User: The target is NADPH-dependent 7-cyano-7-deazaguanine reductase from Desulfacinum, possibly just one domain of it, and the binder is a 68-residue minibinder.

Target sequence: MTHQIHEELSLLGKKVETPKRPEDAVLETFPNPHPDTDYVVRLTAPEFTTICPVTGQPDFAVLLVDYVPGPRLVESKAFKLFLGSFRNHGTFHEACTVTIHKRLQEVLDPKYLRVVGLWYARGGITIDVVVETGSLPPNCTPLPLGKTSYRGGRE

Starting binder: GRYEEALEKYRELISDYHDRVIFYVDDLDEFRELRDERIEAANKVEGLTEEDKNHFFDRLRYREEYLQ

The predicted pose of the binder on its target:
């Protein structure tokens, strides 16, 4: 009895599950507490995963998001779950990076937004995709693309 | 074919890693235990090449380094 109940609870232990598709994910946001100050927020996702639409193989990337907030900030757990919703999503590297940028632009209405996909090498070629909109305020500098806190082998 | 079946099992393993490890585990000892289970599971999937597995194993190694 106890063992069987624990097994069922272990299977149900996925109650806070990553959405299965990106369109099912909710990018929850909250009000910017310092709307009169220009500052840069970086979100780093070192273990981003999608599916190659041609081969069915998993593709891996480091995603870097830098934005200067407008009215809203993205909630970090919601962002993690949104990215995790791509894990079985067939998509090309370029299209995926652009899609993520568009979704963030819609919910954040930021003064500046840069989304970078640093896609892991396949066949000896790395692909870096940069999508950038808006203008950096004069006193803002995005963090460099190198040497982040966790790079997934892209250092 | 056989390779496509291997890829399906591998994708399920990666999805399970997302669901149970990436977002929920930040303790090094717990991670190492779960990492070893996933390495073993991946190596049991017949039909995967070493190249197929190396990307995932590299990610596991880098996460371990981060947690140290």
């Amino acid at each position: 009895m106890t063992h069987q109940i624990h097994e069922e609870l272990s299977l149900l232990g996925k109650k806070v599950e990553t959405p299965k598709r990106p369109e099912d994910a909710v990018l929850e946001t909250f009000p910017n507490p310092h709307p009169d100050t220009d500052y840069v927020v970086r979100l780093t996702a070192p273990e981003f995963t999608t599916i190659c639409p041609v081969t069915g193989q998993p593709d891996f990337a480091v995603l870097l998001v830098d934005y200067v907030p407008g009215p809203r900030l993205v909630e970090s757990k919601a962002f993690k779950l949104f990215l995790g919703s791509f894990r079985n999503h067939g998509t090309f590297h370029e299209a995926c990076t652009v899609t993520i940028h568009k979704r963030l632009q819609e919910v954040l209405d930021p003064k500046y937004l840069r989304v970078v996909g640093l896609w892991y090498a396949r066949g000896g070629i790395t692909i870096d995709v940069v999508v950038e909109t808006g203008s950096l305020p004069p006193n803002c500098t995005p963090l460099p693309l190198g040497k982040t806190s966790y790079r997934g082998g892209r250092e | 074919g056989r390779y496509e079946e291997a890829l399906e099992k591998y994708r399920e393993l990666i999805s399970d890693y997302h669901d149970r490890v990436i977002f929920y585990v930040d303790d090094l000892d717990e991670f190492r235990e779960l990492r070893d289970e996933r390495i073993e599971a991946a190596n049991k999937v017949e039909g995967l090449t070493e190249e197929d597995k190396n990307h995932f194993f590299d990610r596991l190694r880098y996460r371990e380094e981060y947690l140290q």

What is the site like?

Reply: It spans target strand residues such as Thr49, Gln57 and Phe60, loop residues such as Glu47 and Tyr120, and the helical Lys80 and Arg87. The binder meets it with helices 1 and 3. All structures here are predictions, and the binding outcomes are computed from their interfaces, not measured.

User: Take each binder mutant against the incumbent, meaning the best design so far. What does R59L do?

Reply: Predicted binding is improved, and the mutant becomes the incumbent. In helix 3, Arg59 lies against target Phe60 and hydrogen-bonds to the Gly152 backbone. Leucine gives up that bond but packs against both Phe60 and Glu47, suggesting that a compact hydrophobic side chain suits this spot.

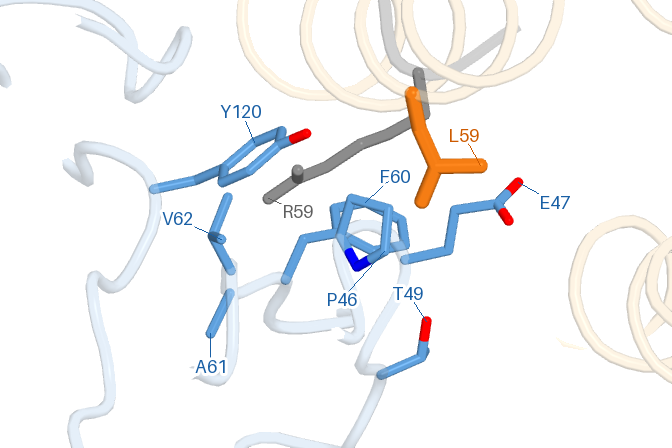
R59L is shown near target Glu47, Phe60 and Tyr120, with the old side chain gray, the new one orange and target residues blue. Only one of the repeated predictions is pictured each time, with dashes for its possible hydrogen bonds; only those that persist from model to model count as bonds in the text.

User: And I22V, in helix 1?

Reply: Predicted binding is stronger, so valine is carried forward. Isoleucine rests against target Glu47, whereas valine, one carbon smaller, only grazes it in this model. The contacts do not explain the gain.

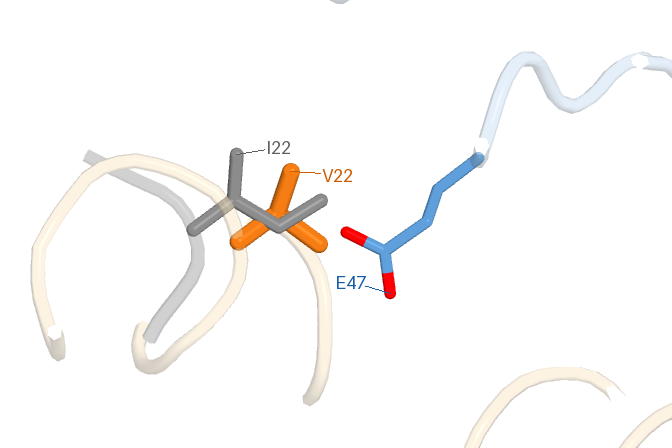
I22V is shown beside target Glu47.

User: What about H18Y?

Reply: It is computed to be unfavorable and is dropped. In helix 1, His18 hydrogen-bonds to target Thr49 and packs against Thr49 and Arg87. Tyrosine keeps the packing and reaches Gly84, but bonds to the Glu47 backbone instead. Elsewhere, some contacts form, while binder Asp52 loses its bond to target Gln57. Histidine's smaller ring may fit better beside Thr49.

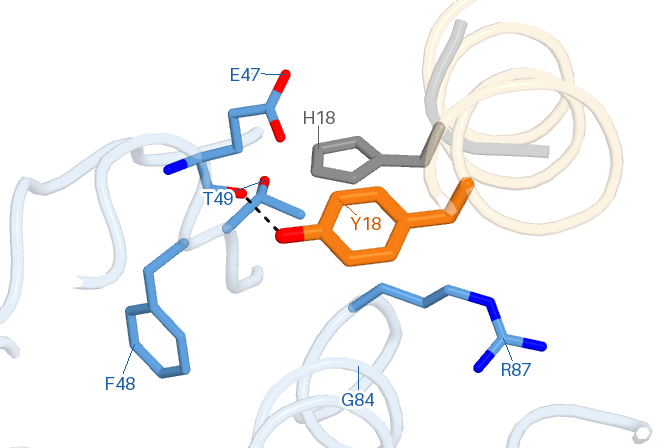
H18Y is shown among target Glu47, Thr49, Gly84 and Arg87.

User: How does D52N compare?

Reply: Predicted binding is essentially unchanged, so the incumbent stays. Asp52, in helix 3, hydrogen-bonds to target Gln57 and forms a salt bridge with Arg122. The similarly sized asparagine hydrogen-bonds to both, so the charge appears dispensable.

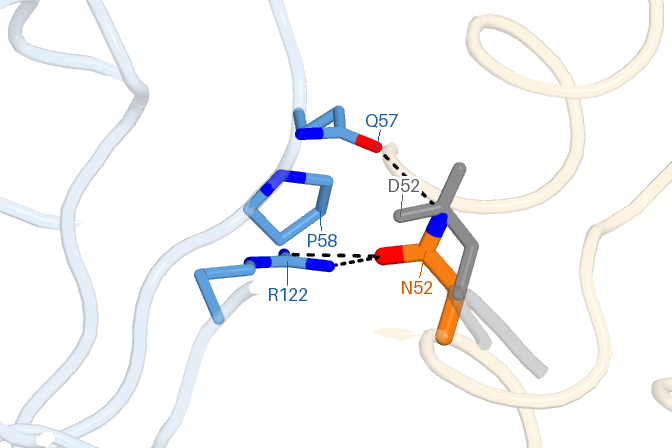
D52N is shown with target Gln57, Pro58 and Arg122.

User: What happens with L7Q?

Reply: Predicted binding is reduced, and leucine remains. From helix 1, Leu7 covers target Gly56 and Gln57, while glutamine only brushes them and Pro58. Binder Glu51 and His55 also lose hydrogen bonds to the target backbone. A polar amide is probably a poor substitute for leucine's hydrophobic surface.

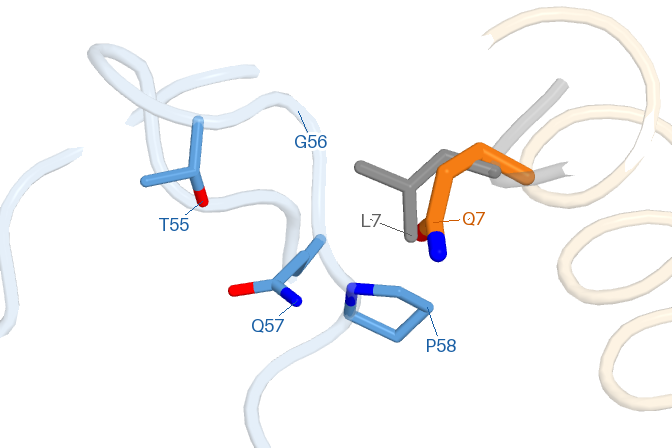
L7Q is shown near target Gly56, Gln57 and Pro58.

User: And Y17K?

Reply: Predicted binding is far weaker, so the mutation is discarded. Tyr17, in helix 1, packs against target Glu47 and hydrogen-bonds to it. Lysine could in principle pair with glutamate, but the mutant cannot be placed reliably on the target. The ring may supply bulk that a flexible, charged chain cannot.

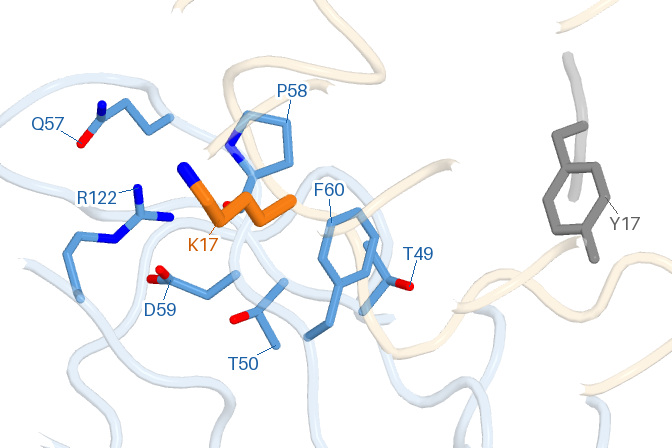
The Y17K mutant is overlaid on the earlier design's pose, near target Thr49, Pro58 and Phe60.

User: What does R63Y do?

Reply: It is expected to reduce affinity sharply and is not kept. Arg63, in helix 3, lies along target Glu47 and forms a salt bridge with it. With tyrosine, no dependable binding arrangement emerges. Lost charge pairing is a plausible cause, though the ring's shape could also matter.

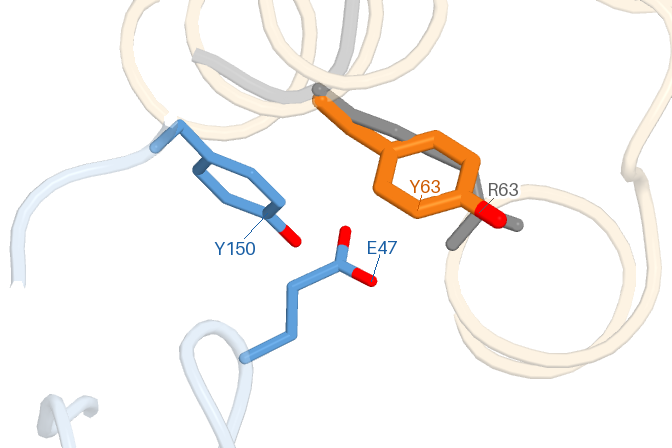
The R63Y mutant is overlaid on the earlier design's pose, with target Glu47 and Tyr150.

User: How about D58S?

Reply: Predicted binding stays about the same, as the incumbent is retained. Both aspartate and serine at this helix 3 position merely skim target Tyr120, so there seems little to gain or lose, although binder Leu7 slips off target Gly56.

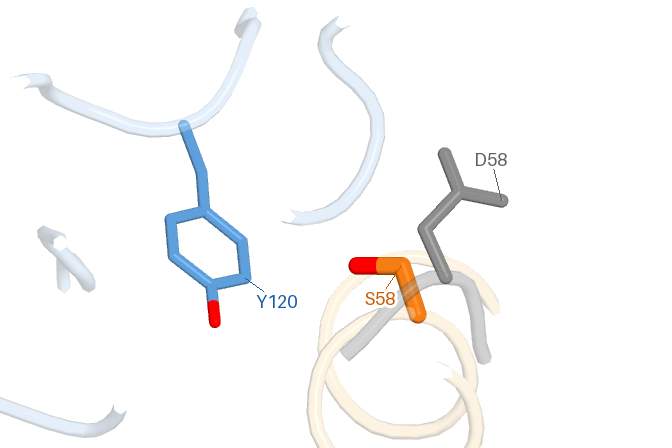
D58S is shown beside target Tyr120.

User: What about S15N and Y62V together?

Reply: The pair is expected to enhance affinity, and both enter the incumbent. In helix 1, Asn15 keeps serine's hydrogen bond to target Arg87. In helix 3, Tyr62 packs against target Tyr120 and Tyr150, whereas valine nestles against Pro46, Tyr120 and Gly152. Binder Asp58 and Leu59 also settle onto target Tyr120, so the smaller residue may let the helix sit closer, but neither mutation can be credited alone. Binder Tyr17 loses its contacts with target Glu47, which suggests that those contacts alone do not explain the Y17K result.

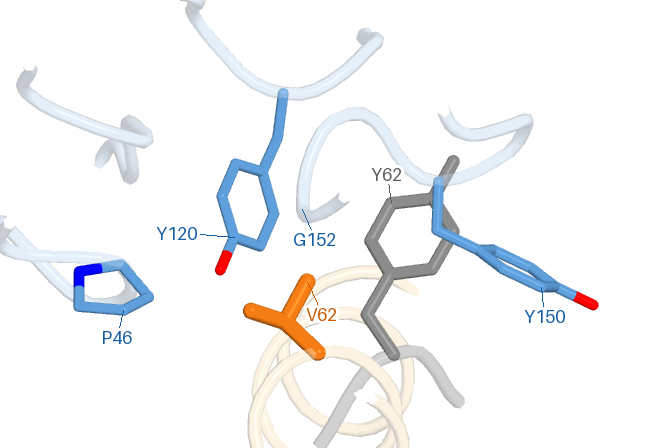
Y62V is shown among target Pro46, Tyr120, Tyr150 and Gly152.

User: And R61L?

Reply: Predicted binding is effectively unchanged, and arginine stays. Neither side chain at this helix 3 position makes lasting contact with the target. Neighboring binder Val62 loses touch with target Gly152, at no apparent cost.

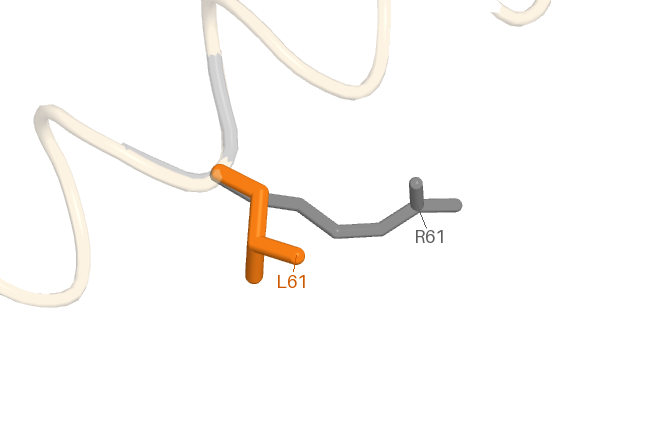
R61L is shown with the old binder overlaid on the new pose and no target residue close enough to draw.

User: What happens with R63Q?

Reply: Predicted binding is greatly reduced, so Arg63 remains. Glutamine replaces the packing and salt bridge at target Glu47 with no persistent contact. The binder shifts, and its Asp58 and Val62 leave target Tyr120. A shorter, neutral polar side chain apparently cannot anchor this part of helix 3.

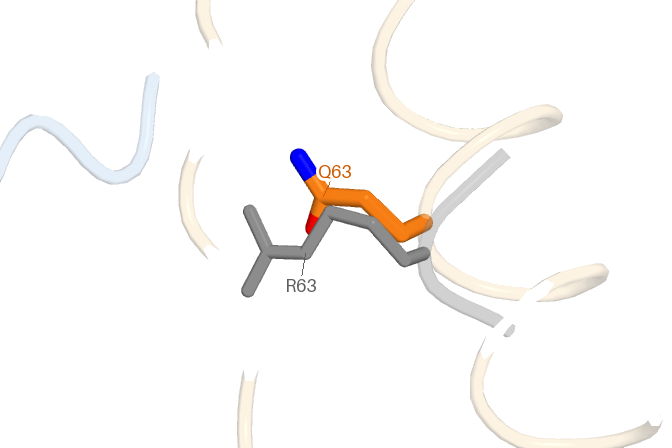
R63Q is shown with the old binder overlaid on the new pose and no target residue within drawing range.

User: How does D52Q fare?

Reply: It is computed to be unfavorable, leaving aspartate in place. Glutamine preserves the hydrogen bond to target Gln57, and binder His55 gains contacts. However, binder Arg11 loses its bond to the target's Gly56 backbone, and Val62 comes away from target Tyr120 and Gly152. Since asparagine is tolerated, extra length is a likelier problem than lost charge.

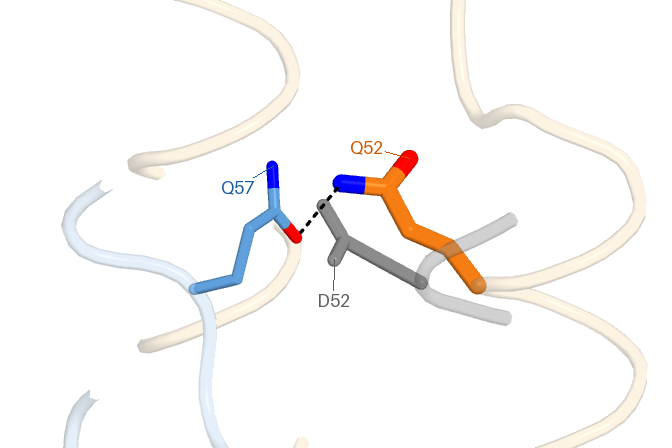
D52Q is shown beside target Gln57.

User: What about L7R?

Reply: Predicted binding is much weaker, and the incumbent stands. Arginine still touches target Gln57 and adds a hydrogen bond to the Thr55 backbone, but no longer covers Gly56. Binder Tyr3 also loses its bond to target Gln57. Together with L7Q, this suggests that the patch prefers hydrophobic packing to an extra polar contact.

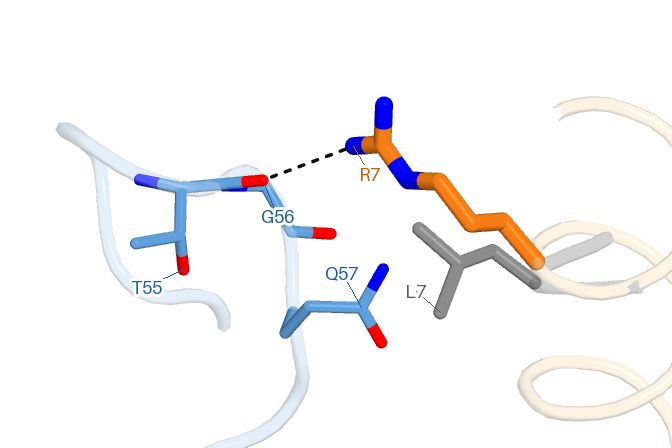
L7R is shown near target Thr55, Gly56 and Gln57, with the old binder overlaid on the new pose.

User: And L59Y?

Reply: The mutation is expected to reduce affinity, so leucine is retained. Tyrosine keeps leucine's contacts with target Glu47, Phe60 and Tyr120, reaches Phe48 and Thr49, and hydrogen-bonds to the Glu47 backbone. But binder His18 loses its own bonds to that backbone and Thr49, and Val62 leaves target Tyr120. The larger ring seems to gain contacts at its neighbors' expense.

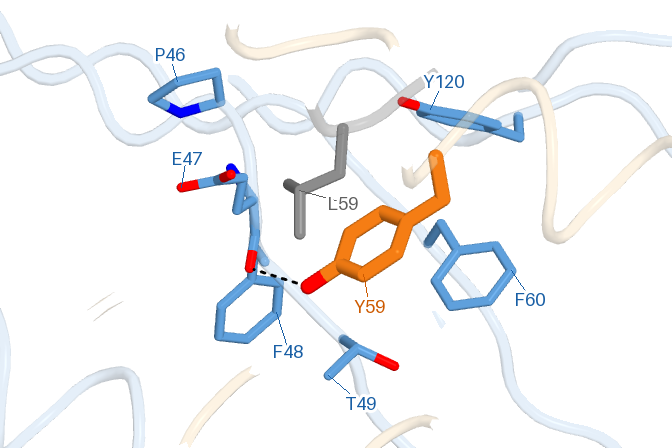
L59Y is shown among target Glu47, Phe48, Thr49, Phe60 and Tyr120.

User: What does R63L do?

Reply: It is computed to be strongly unfavorable and is set aside. Leucine cannot reproduce arginine's salt bridge to target Glu47, and the mutant's placement is uncertain. Aromatic, polar and aliphatic replacements all fare badly, pointing to a need for arginine's positive charge and reach.

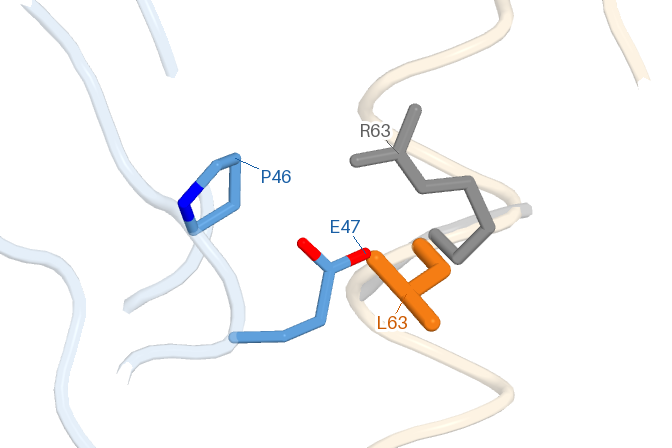
The R63L mutant is overlaid on the earlier design's pose, near target Pro46 and Glu47.

User: How about H55V?

Reply: Predicted binding is weaker, so histidine stays. From helix 3, His55 packs against target Phe60 and Arg122, while valine reaches only Phe60. Binder Val62 also loses target Gly152. Valine is probably too short to span this surface.

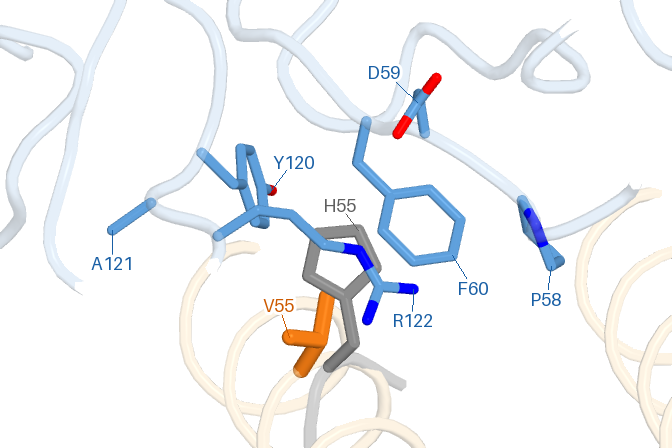
H55V is shown near target Phe60, Tyr120 and Arg122.

User: And D16N?

Reply: Predicted binding is reduced, and the mutation is not adopted. Neither residue at this helix 1 position stays in contact with the target, yet the binder moves: Leu59 and Val62 leave target Tyr120 while His55 gains it. The effect appears indirect, and the contacts do not reveal its origin.

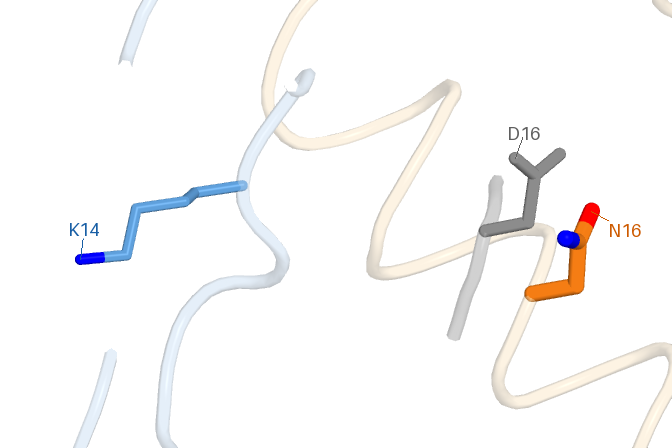
D16N is shown with target Lys14.

User: Which design is best overall?

Reply: The one carrying S15N, I22V, R59L and Y62V. Its predicted binding is far stronger than the starting design's, and its interface is modelled with confidence.

Final binder: GRYEEALEKYRELINDYHDRVVFYVDDLDEFRELRDERIEAANKVEGLTEEDKNHFFDLLRVREEYLQ

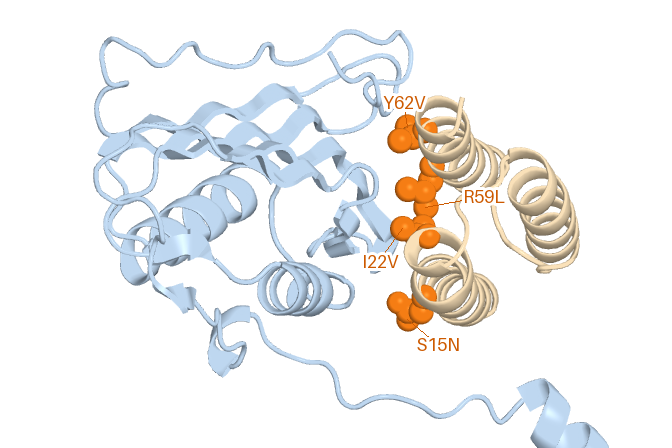
The final complex is shown with the target pale blue, the binder pale orange and side chains that differ from the start as orange spheres.

User: So what does this target want from a binder?

Reply: The predictions favor Arg63 paired with target Glu47, and hydrophobic Leu7 over target Gly56 and Gln57. They favor compact nonpolar residues too: Leu59 against target Glu47, Phe60 and Tyr120, Val22 beside target Glu47 and, though assessed only alongside Asn15, Val62 near target Pro46 and Tyr120.

Histidine suits binder position 18, bonding to target Thr49, and position 55, spanning target Phe60 and Arg122. Position 52 prefers a short polar side chain facing target Gln57. The model also uses binder Tyr10 and Ile14 against target Pro58, and Asp19 against target Arg87, though these are not varied.

The predictions argue against neutral replacements for binder Arg63, polar or charged residues at 7, tyrosine at 18 or 59, glutamine at 52 and valine at 55. They also favor keeping Tyr17 and Asp16, even though neither has a steady target contact in the final model.